Side-chain changes in an antibody Fv modelled against a helix-turn-helix protein

The target is a helix-turn-helix DNA binding domain protein from Caudoviricetes.

Target sequence: MATAQHDLIEAKLPSGVTLRAFVAQRRRRGAGWRSIANELNDATGVYTSHTTLRRWFGSSEPKAVTDMNRAVSA

Starting Fv, with heavy (HC) and light (LC) chains each numbered sequentially: VH: QVKLVESGGGVVQPGRSLRLSCEASGFTLDADLMHWVRQAPGKGLEWVAVILGKKDKKYYADSVKGRFTISRDNSKNTVFMQMDSLRAEDTAVYYCHRLYFGGGYYADYWGQGTLVTVSS VL: DIQMTQSPSTLSASVGDRVTITCRASQFIGNSVAWYQQKPGKAPKLLIYKASTLHSGVPSRFSGSGSETHFTLTISSLQPDDVATYYCQEANTVSFTFGQGTKVEIK

Computed backbone of the complex, before any changes:
């Protein structure tokens, strides 16, 4: 589910990288939500709390990962 | 070198339309966020609109929503703003602005501005 | 929409003075604040982003601080070249709201 905030963050990620893919990749490597939020803020300059990320992506991780495999990162 | 050049400003009566252009050179427009920012004579900066990335999602200030439309033509490396139903309070210098701080790429560029005067 | 309240509106100081400009956000925005300098007849230019990171080429007498809702721009020793209007801007939402500006003058 995309929001204006989600769209802004995603627009500031590298070309071909979706926010879902960014998060899923790091979760598969065992990164915690706080670590991902900090990394995202460093990469985009946009603040997003770890609880917001967990709310957006936490409950749909297996399906979200599958959907994001079609969003090819360059 | 990166350069942004605005054009299309002029003097028009209320209720009329203008189309502003912002031509970019020195970088490819298609993946970047592009903004319009305006400044009324003697006043502060006011953000007006943004077009986001390759998906061309668009967001507007409430003061212009429904009247202004931002768009992009990547073959011309140009961002546009169609301004309809112009009002006196739209009188301002309009700047094209590129601001990006993500993904290892960082840029802050402004055009020189183009003056729009809405007067009866 | 986020409101960005900037103070003072006008600031007059002597060369060499320490100058502080503040900006308050109506909502929590983390550190997603930029500061700009604008001289008459010119487009603005970026000084500080992410509240405290100095943009390339900006003199080290400029610094930024703050987080959450309260932010400051400091000029440690005011120079004649610093006569300008300064704006804060939030960069956390698709409103990209500017403060109303602070005009800095020399006495």
């Amino acid at each position: 589910m995309a929001t204006a905030q989600h769209d802004l963050i995603e627009a500031k990620l590298p070309s071909g990288v979706t926010l879902r893919a960014f998060v899923a990749q790091r979760r598969r490597r065992g990164a915690g939500w706080r670590s991902i939020a900090n990394e995202l803020n460093d990469a985009t300059g946009v603040y997003t709390s770890h609880t917001t990320l967990r709310r957006w992506f936490g409950s749909s991780e297996p399906k979200a990962v599958t959907d994001m495999n079609r969003a090819v990162s360059a | 070198q990166v350069k942004l050049v605005e054009s299309g400003g002029g003097v028009v009566q209320p209720g009329r339309s203008l189309r502003l252009s912002c031509e970019a050179s020195g970088f490819t427009l298609d993946a970047d966020l592009m903004h319009w920012v305006r400044q009324a004579p003697g006043k502060g900066l006011e953000w007006v609109a943004v077009i986001l990335g390759k998906k061309d999602k668009k967001y507007y200030a409430d003061s212009v929503k429904g009247r202004f439309t931002i768009s992009r033509d990547n073959s011309k490396n140009t961002v546009f703003m169609q301004m309809d139903s112009l009002r006196a309070e739209d009188t301002a210098v309009y700047y094209c602005h590129r601001l990006y701080f993500g993904g290892g790429y960082y840029a802050d560029y402004w055009g020189q501005g183009t003056l729009v005067t809405v007067s009866s | 929409d986020i409101q960005m309240t900037q103070s003072p509106s006008t600031l007059s100081a002597s060369v060499g003075d320490r100058v502080t400009i503040t900006c308050r956000a109506s909502q929590f925005i983390g550190n997603s604040v930029a500061w700009y300098q604008q001289k008459p007849g010119k487009a603005p230019k970026l000084l500080i982003y992410k509240a405290s990171t100095l943009h390339s080429g900006v003199p080290s007498r400029f610094s930024g601080s703050g987080s959450e809702t309260h932010f400051t721009l400091t000029i440690s020793s005011l120079q004649p070249d610093d006569v300008a209007t300064y704006y804060c801007q939030e960069a956390n939402t698709v409103s990209f709201t500017f403060g109303q500006g602070t005009k800095v003058e020399i006495k």

Every structure and binding outcome here is a computed prediction, and none has been measured.

The first trial puts aspartate in place of HC Phe101 (CDR-H3) and arginine in place of LC Ser32 (CDR-L1), which is predicted to weaken binding. Aspartate swaps packing against target Lys12 for a salt bridge, while arginine keeps serine's hydrogen bond to the target's Gly45 backbone but loses that to Tyr47. The pose shifts, and salt bridges to target Asp7 and Glu10 disappear, perhaps outweighing the new one.

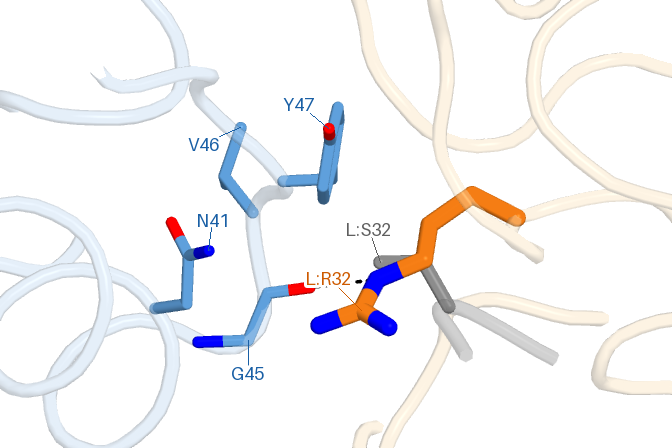
Arginine (orange) in place of LC Ser32 (gray), with target Asn41, Gly45, Val46 and Tyr47 in blue. These views use one predicted model apiece and draw its polar contacts as dashes; the text goes by what most predictions agree on, which may be fewer bonds.

If isoleucine is introduced in place of HC Leu33 (CDR-H1) and lysine in place of HC Leu52 (CDR-H2), binding is expected to weaken sharply. Together the leucines cover target Asp7, Leu8, Ala11 and Lys12 along one helix. The variant has no reliable pose, so a poorly tolerated charge in this largely nonpolar contact is only a possible explanation.

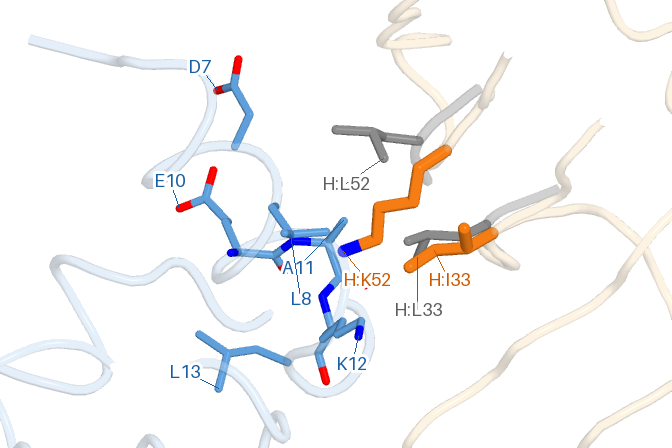
Isoleucine at HC 33 and lysine at HC 52, overlaid on the earlier pose beside target Asp7, Leu8 and Glu10 to Leu13.

The model estimates that isoleucine in place of LC Asn92 (CDR-L3) diminishes binding. Asparagine bonds to the target's Tyr47 backbone and, through its own backbone, to target Gln5. Isoleucine only grazes these residues, and LC Ser32 loses its bond to target Gly45, suggesting that this site favors a compact polar group.

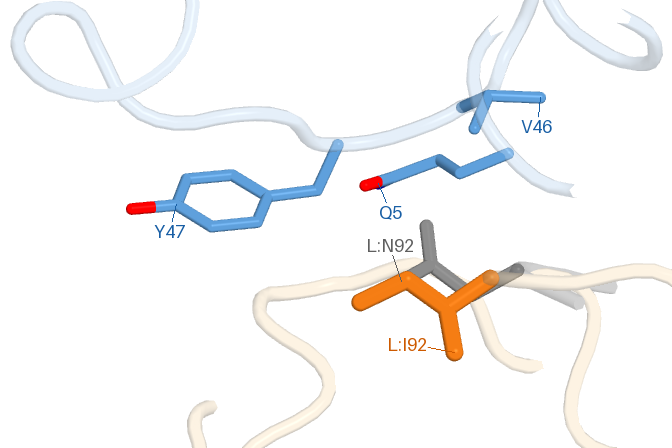
Isoleucine in place of LC Asn92, with target Gln5, Val46 and Tyr47.

With arginine in place of HC Lys54 (CDR-H2), predicted binding appears unaffected. Arginine turns a marginal contact with target Ser15 into a hydrogen bond, which may gain little on a loop where water competes.

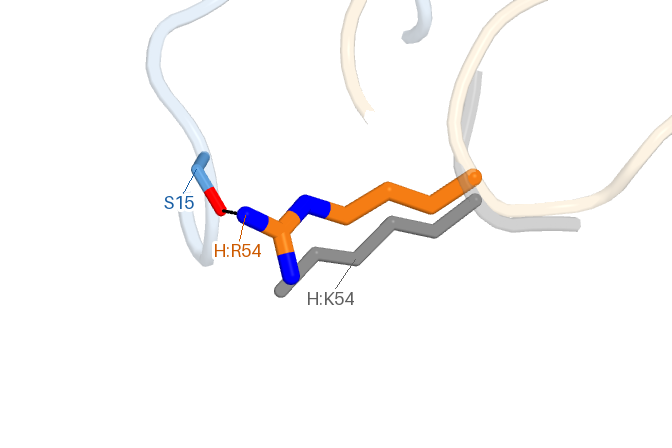
Arginine in place of HC Lys54, with target Ser15.

With tyrosine in place of HC Phe101 and serine in place of LC Thr93, the binder is predicted to match the current lead, still the starting design. Tyrosine rests more lightly on target Lys12 than phenylalanine does, and serine, like threonine, only brushes target Gln5 and Leu8.

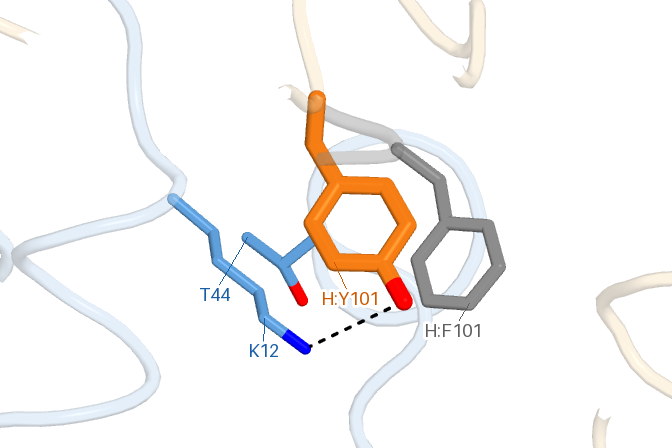
Tyrosine in place of HC Phe101, with target Lys12 and Thr44.

On the next prediction, tyrosine in place of LC Ala91 would leave binding about the same. The ring, like the methyl group, merely skims target Leu8, Lys12, Gly45 and Val46. HC Gly103 gains a backbone bond to target Asp42 while LC Lys50 loses its contact with target Gly45, possibly an even exchange.

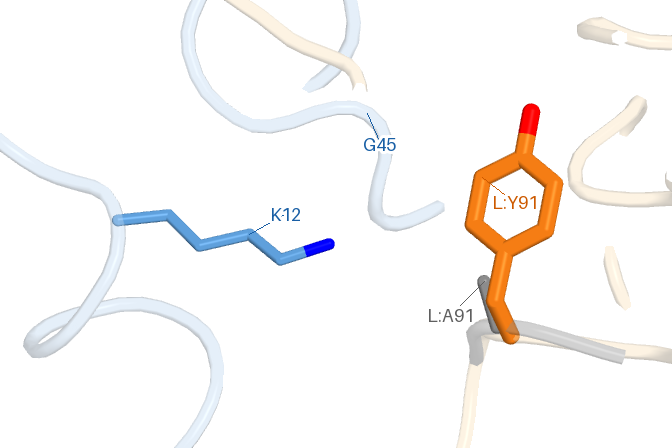
Tyrosine in place of LC Ala91, with target Lys12 and Gly45.

If arginine goes in place of HC Tyr59 (CDR-H2) and isoleucine in place of LC Gly30 (CDR-L1), predicted binding falls steeply. Tyrosine lies against target Ala4 and hydrogen-bonds to Asp7, a double role that flexible arginine may not reproduce; glycine scarcely reaches target Tyr47. No dependable pose emerges, and either change could be responsible.

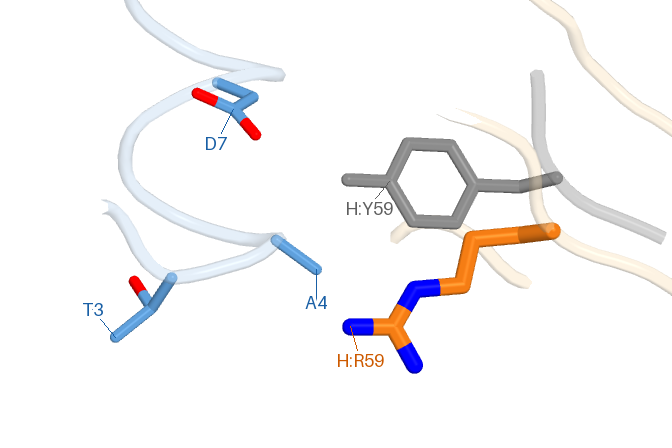
Arginine in place of HC Tyr59, with target Thr3, Ala4 and Asp7.

The model estimates that phenylalanine in place of HC Tyr106, together with asparagine in place of LC Ser32, boosts binding. Neither ring touches the target consistently. Asparagine gives up the bond to target Tyr47 but keeps that to Gly45, sits against this glycine and also bonds to target Asn41. HC Gly103 gains a backbone bond to target Asp42, though HC Lys55 loses its salt bridge to Glu10. The amide's bridging of helix and loop is a plausible cause, but it is not tested alone. Both changes enter the current lead.

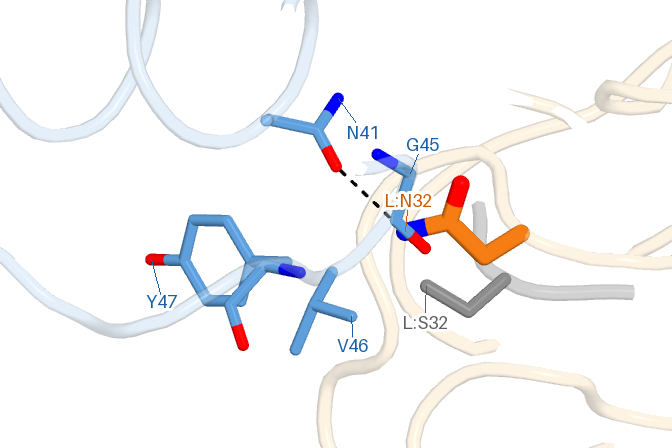
Asparagine in place of LC Ser32, with target Asn41, Gly45, Val46 and Tyr47.

With tyrosine in place of HC Leu33, predicted binding appears greatly diminished. Tyrosine keeps the contact with target Lys12 and adds a bond to the Ala11 backbone. However, HC Leu52 loses its packing against target Asp7 and Leu8 while CDR-L3 gains contacts around Ala4, suggesting that the larger ring unseats the helix.

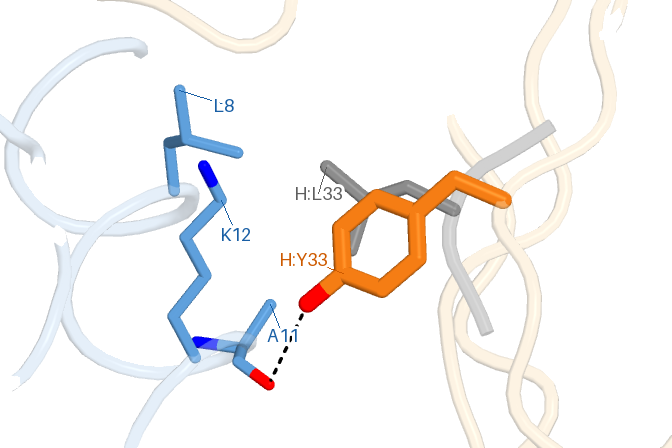
Tyrosine in place of HC Leu33, with target Leu8, Ala11 and Lys12.

With serine in place of HC Leu33 and isoleucine in place of HC Phe101, the binder is predicted to underperform the current lead. Serine abandons target Lys12 and hardly reaches Ala11, while isoleucine is as peripheral as phenylalanine now is. Lost nonpolar packing at HC 33 is the likelier cause, although the changes are not separated.

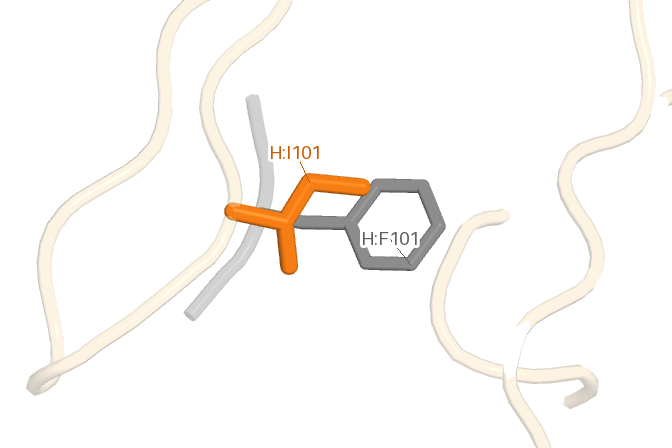
Isoleucine in place of HC Phe101, with no target residue near enough to draw.

On this prediction, tyrosine in place of HC Phe101 and alanine in place of LC Phe96 (CDR-L3) would make little difference to binding. Tyrosine settles against target Gly45, while alanine gives up the ring's contact with target Leu8. That contact may be dispensable, or the two effects may cancel.

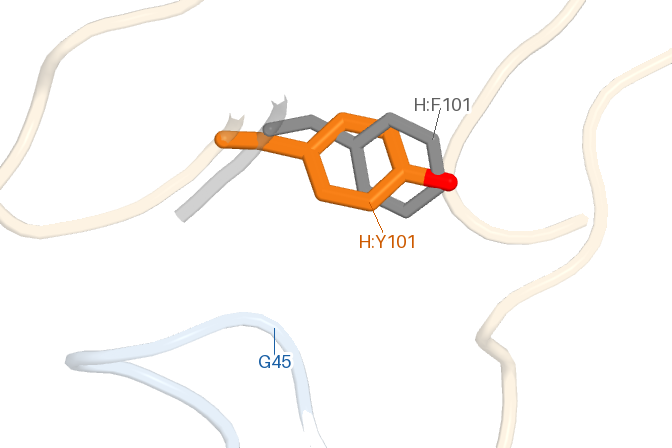
Tyrosine in place of HC Phe101, with target Gly45.

If leucine is put in place of LC Asn32 and tyrosine in place of LC Asn92, binding is expected to weaken greatly. Leucine still meets target Gly45, but its side chain cannot supply the hydrogen bonds to Asn41 and Gly45. Tyrosine retains the bond to the target's Tyr47 backbone but no longer nestles against that residue. HC contacts with target Lys12 and Asp42 also go, suggesting a wider disturbance.

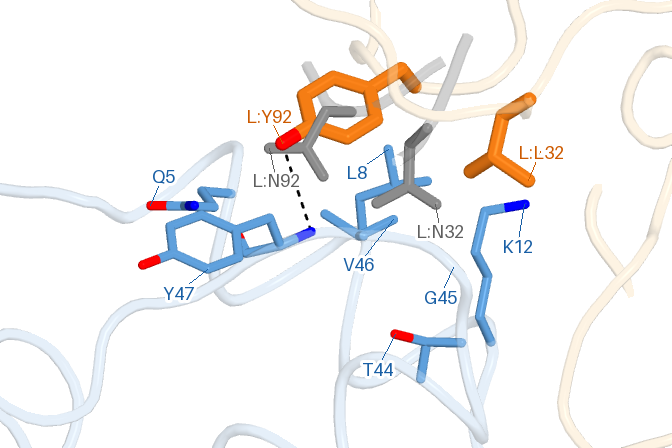
Leucine at LC 32 and tyrosine at LC 92, with target Gln5, Leu8, Lys12 and Thr44 to Tyr47.

The model estimates that lysine in place of LC Gly30 boosts binding. Where glycine only approaches target Tyr47, lysine lies along Tyr47 and Asn41 and hydrogen-bonds to target Asn38. A long aliphatic stem with a polar tip seems to suit this mixed surface. The salt bridge from HC Lys55 to target Glu10 also returns, and the change joins the current lead.

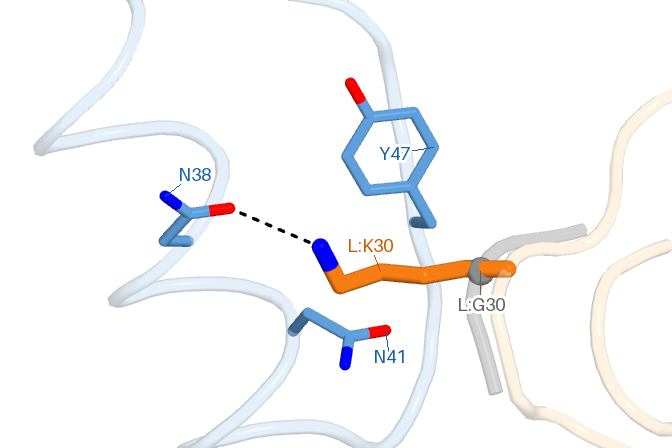
Lysine in place of LC Gly30, with target Asn38, Asn41 and Tyr47.

With threonine in place of HC Lys58 and tyrosine in place of HC Phe101, predicted binding appears essentially unchanged. Position 58 has no lasting target contact either way. Tyrosine presses closer to target Thr44 and Gly45, but HC Tyr100 and Gly103 lose their bonds to target Lys12 and Asp42, perhaps offsetting the gain.

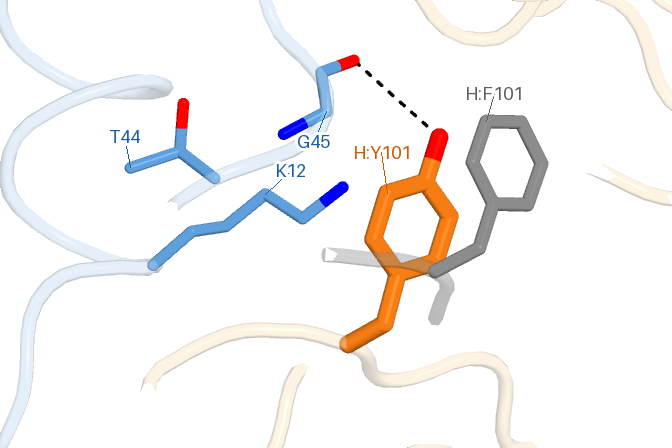
Tyrosine in place of HC Phe101, with target Lys12, Thr44 and Gly45.

With tryptophan in place of LC Asn92, the binder is predicted to fall far behind the current lead. Asparagine's contacts with target Gln5 and Tyr47 give way to a complex that cannot be modelled with confidence. Like isoleucine and tyrosine, tryptophan is bulkier and more hydrophobic than asparagine, and probably fits this site poorly.

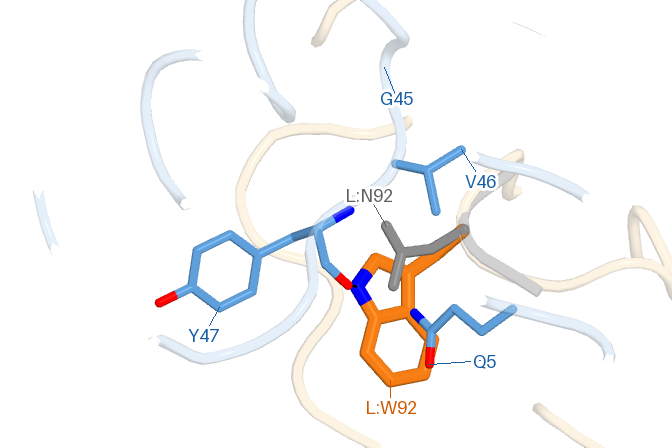
Tryptophan in place of LC Asn92, with target Gln5, Gly45, Val46 and Tyr47.

On this prediction, tyrosine in place of HC Leu52 and leucine in place of LC Val94 (CDR-L3) would make binding much weaker. Tyrosine loses the contact with target Leu8, while leucine adds target Asp7 to valine's Ala4 and Leu8. HC Tyr59 lets go of target Asp7, and HC Lys55 of Glu10, as though the added bulk crowds them away.

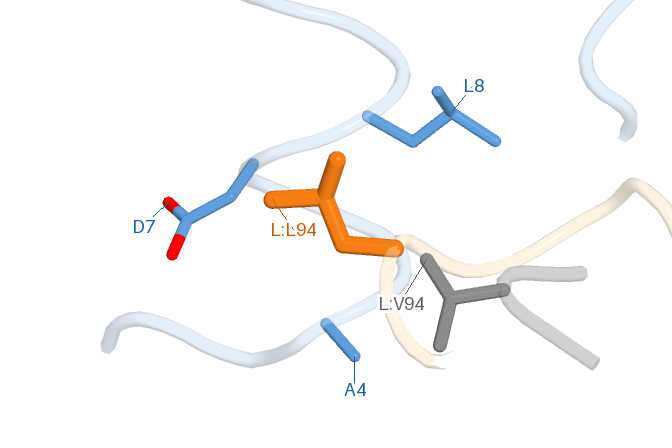
Leucine in place of LC Val94, with target Ala4, Asp7 and Leu8.

The best design overall carries HC Phe106, LC Lys30 and LC Asn32. It is predicted to bind far better than the start, with moderate confidence in the interface.

Final sequence: VH: QVKLVESGGGVVQPGRSLRLSCEASGFTLDADLMHWVRQAPGKGLEWVAVILGKKDKKYYADSVKGRFTISRDNSKNTVFMQMDSLRAEDTAVYYCHRLYFGGGYFADYWGQGTLVTVSS VL: DIQMTQSPSTLSASVGDRVTITCRASQFIKNNVAWYQQKPGKAPKLLIYKASTLHSGVPSRFSGSGSETHFTLTISSLQPDDVATYYCQEANTVSFTFGQGTKVEIK

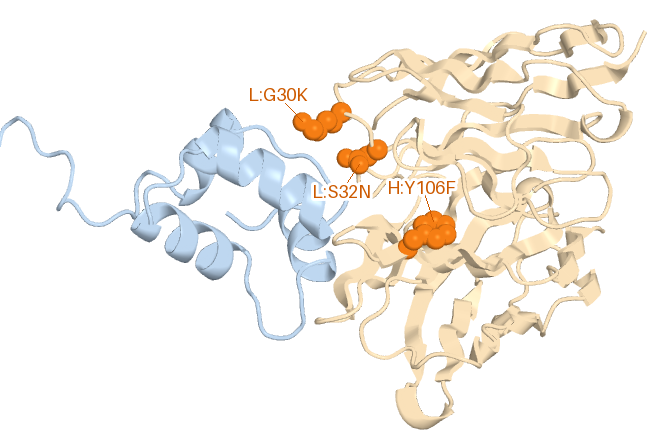
The final complex, with target pale blue, binder pale orange and changed side chains as orange spheres.

Along the target helix from Ala4 to Lys12, the predictions favor modest aliphatic side chains: leucine at HC 33 and 52 and valine at LC 94. Around them, HC Tyr59 and Lys57 engage target Asp7, and HC Lys55 pairs with target Glu10. Of these positions, only HC 33 is tested alone.

Around target Asn38, Asn41 and the Gly45 to Tyr47 loop, the predictions favor hydrogen-bonding side chains: a long lysine at LC 30 and compact asparagines at LC 32 and 92. Arginine at HC 54 and tyrosine at HC 101 or LC 91 are tolerated without benefit. The predictions argue against aromatic bulk at HC 33, larger hydrophobic residues at LC 92, and any new bond that costs established contacts on the target helix.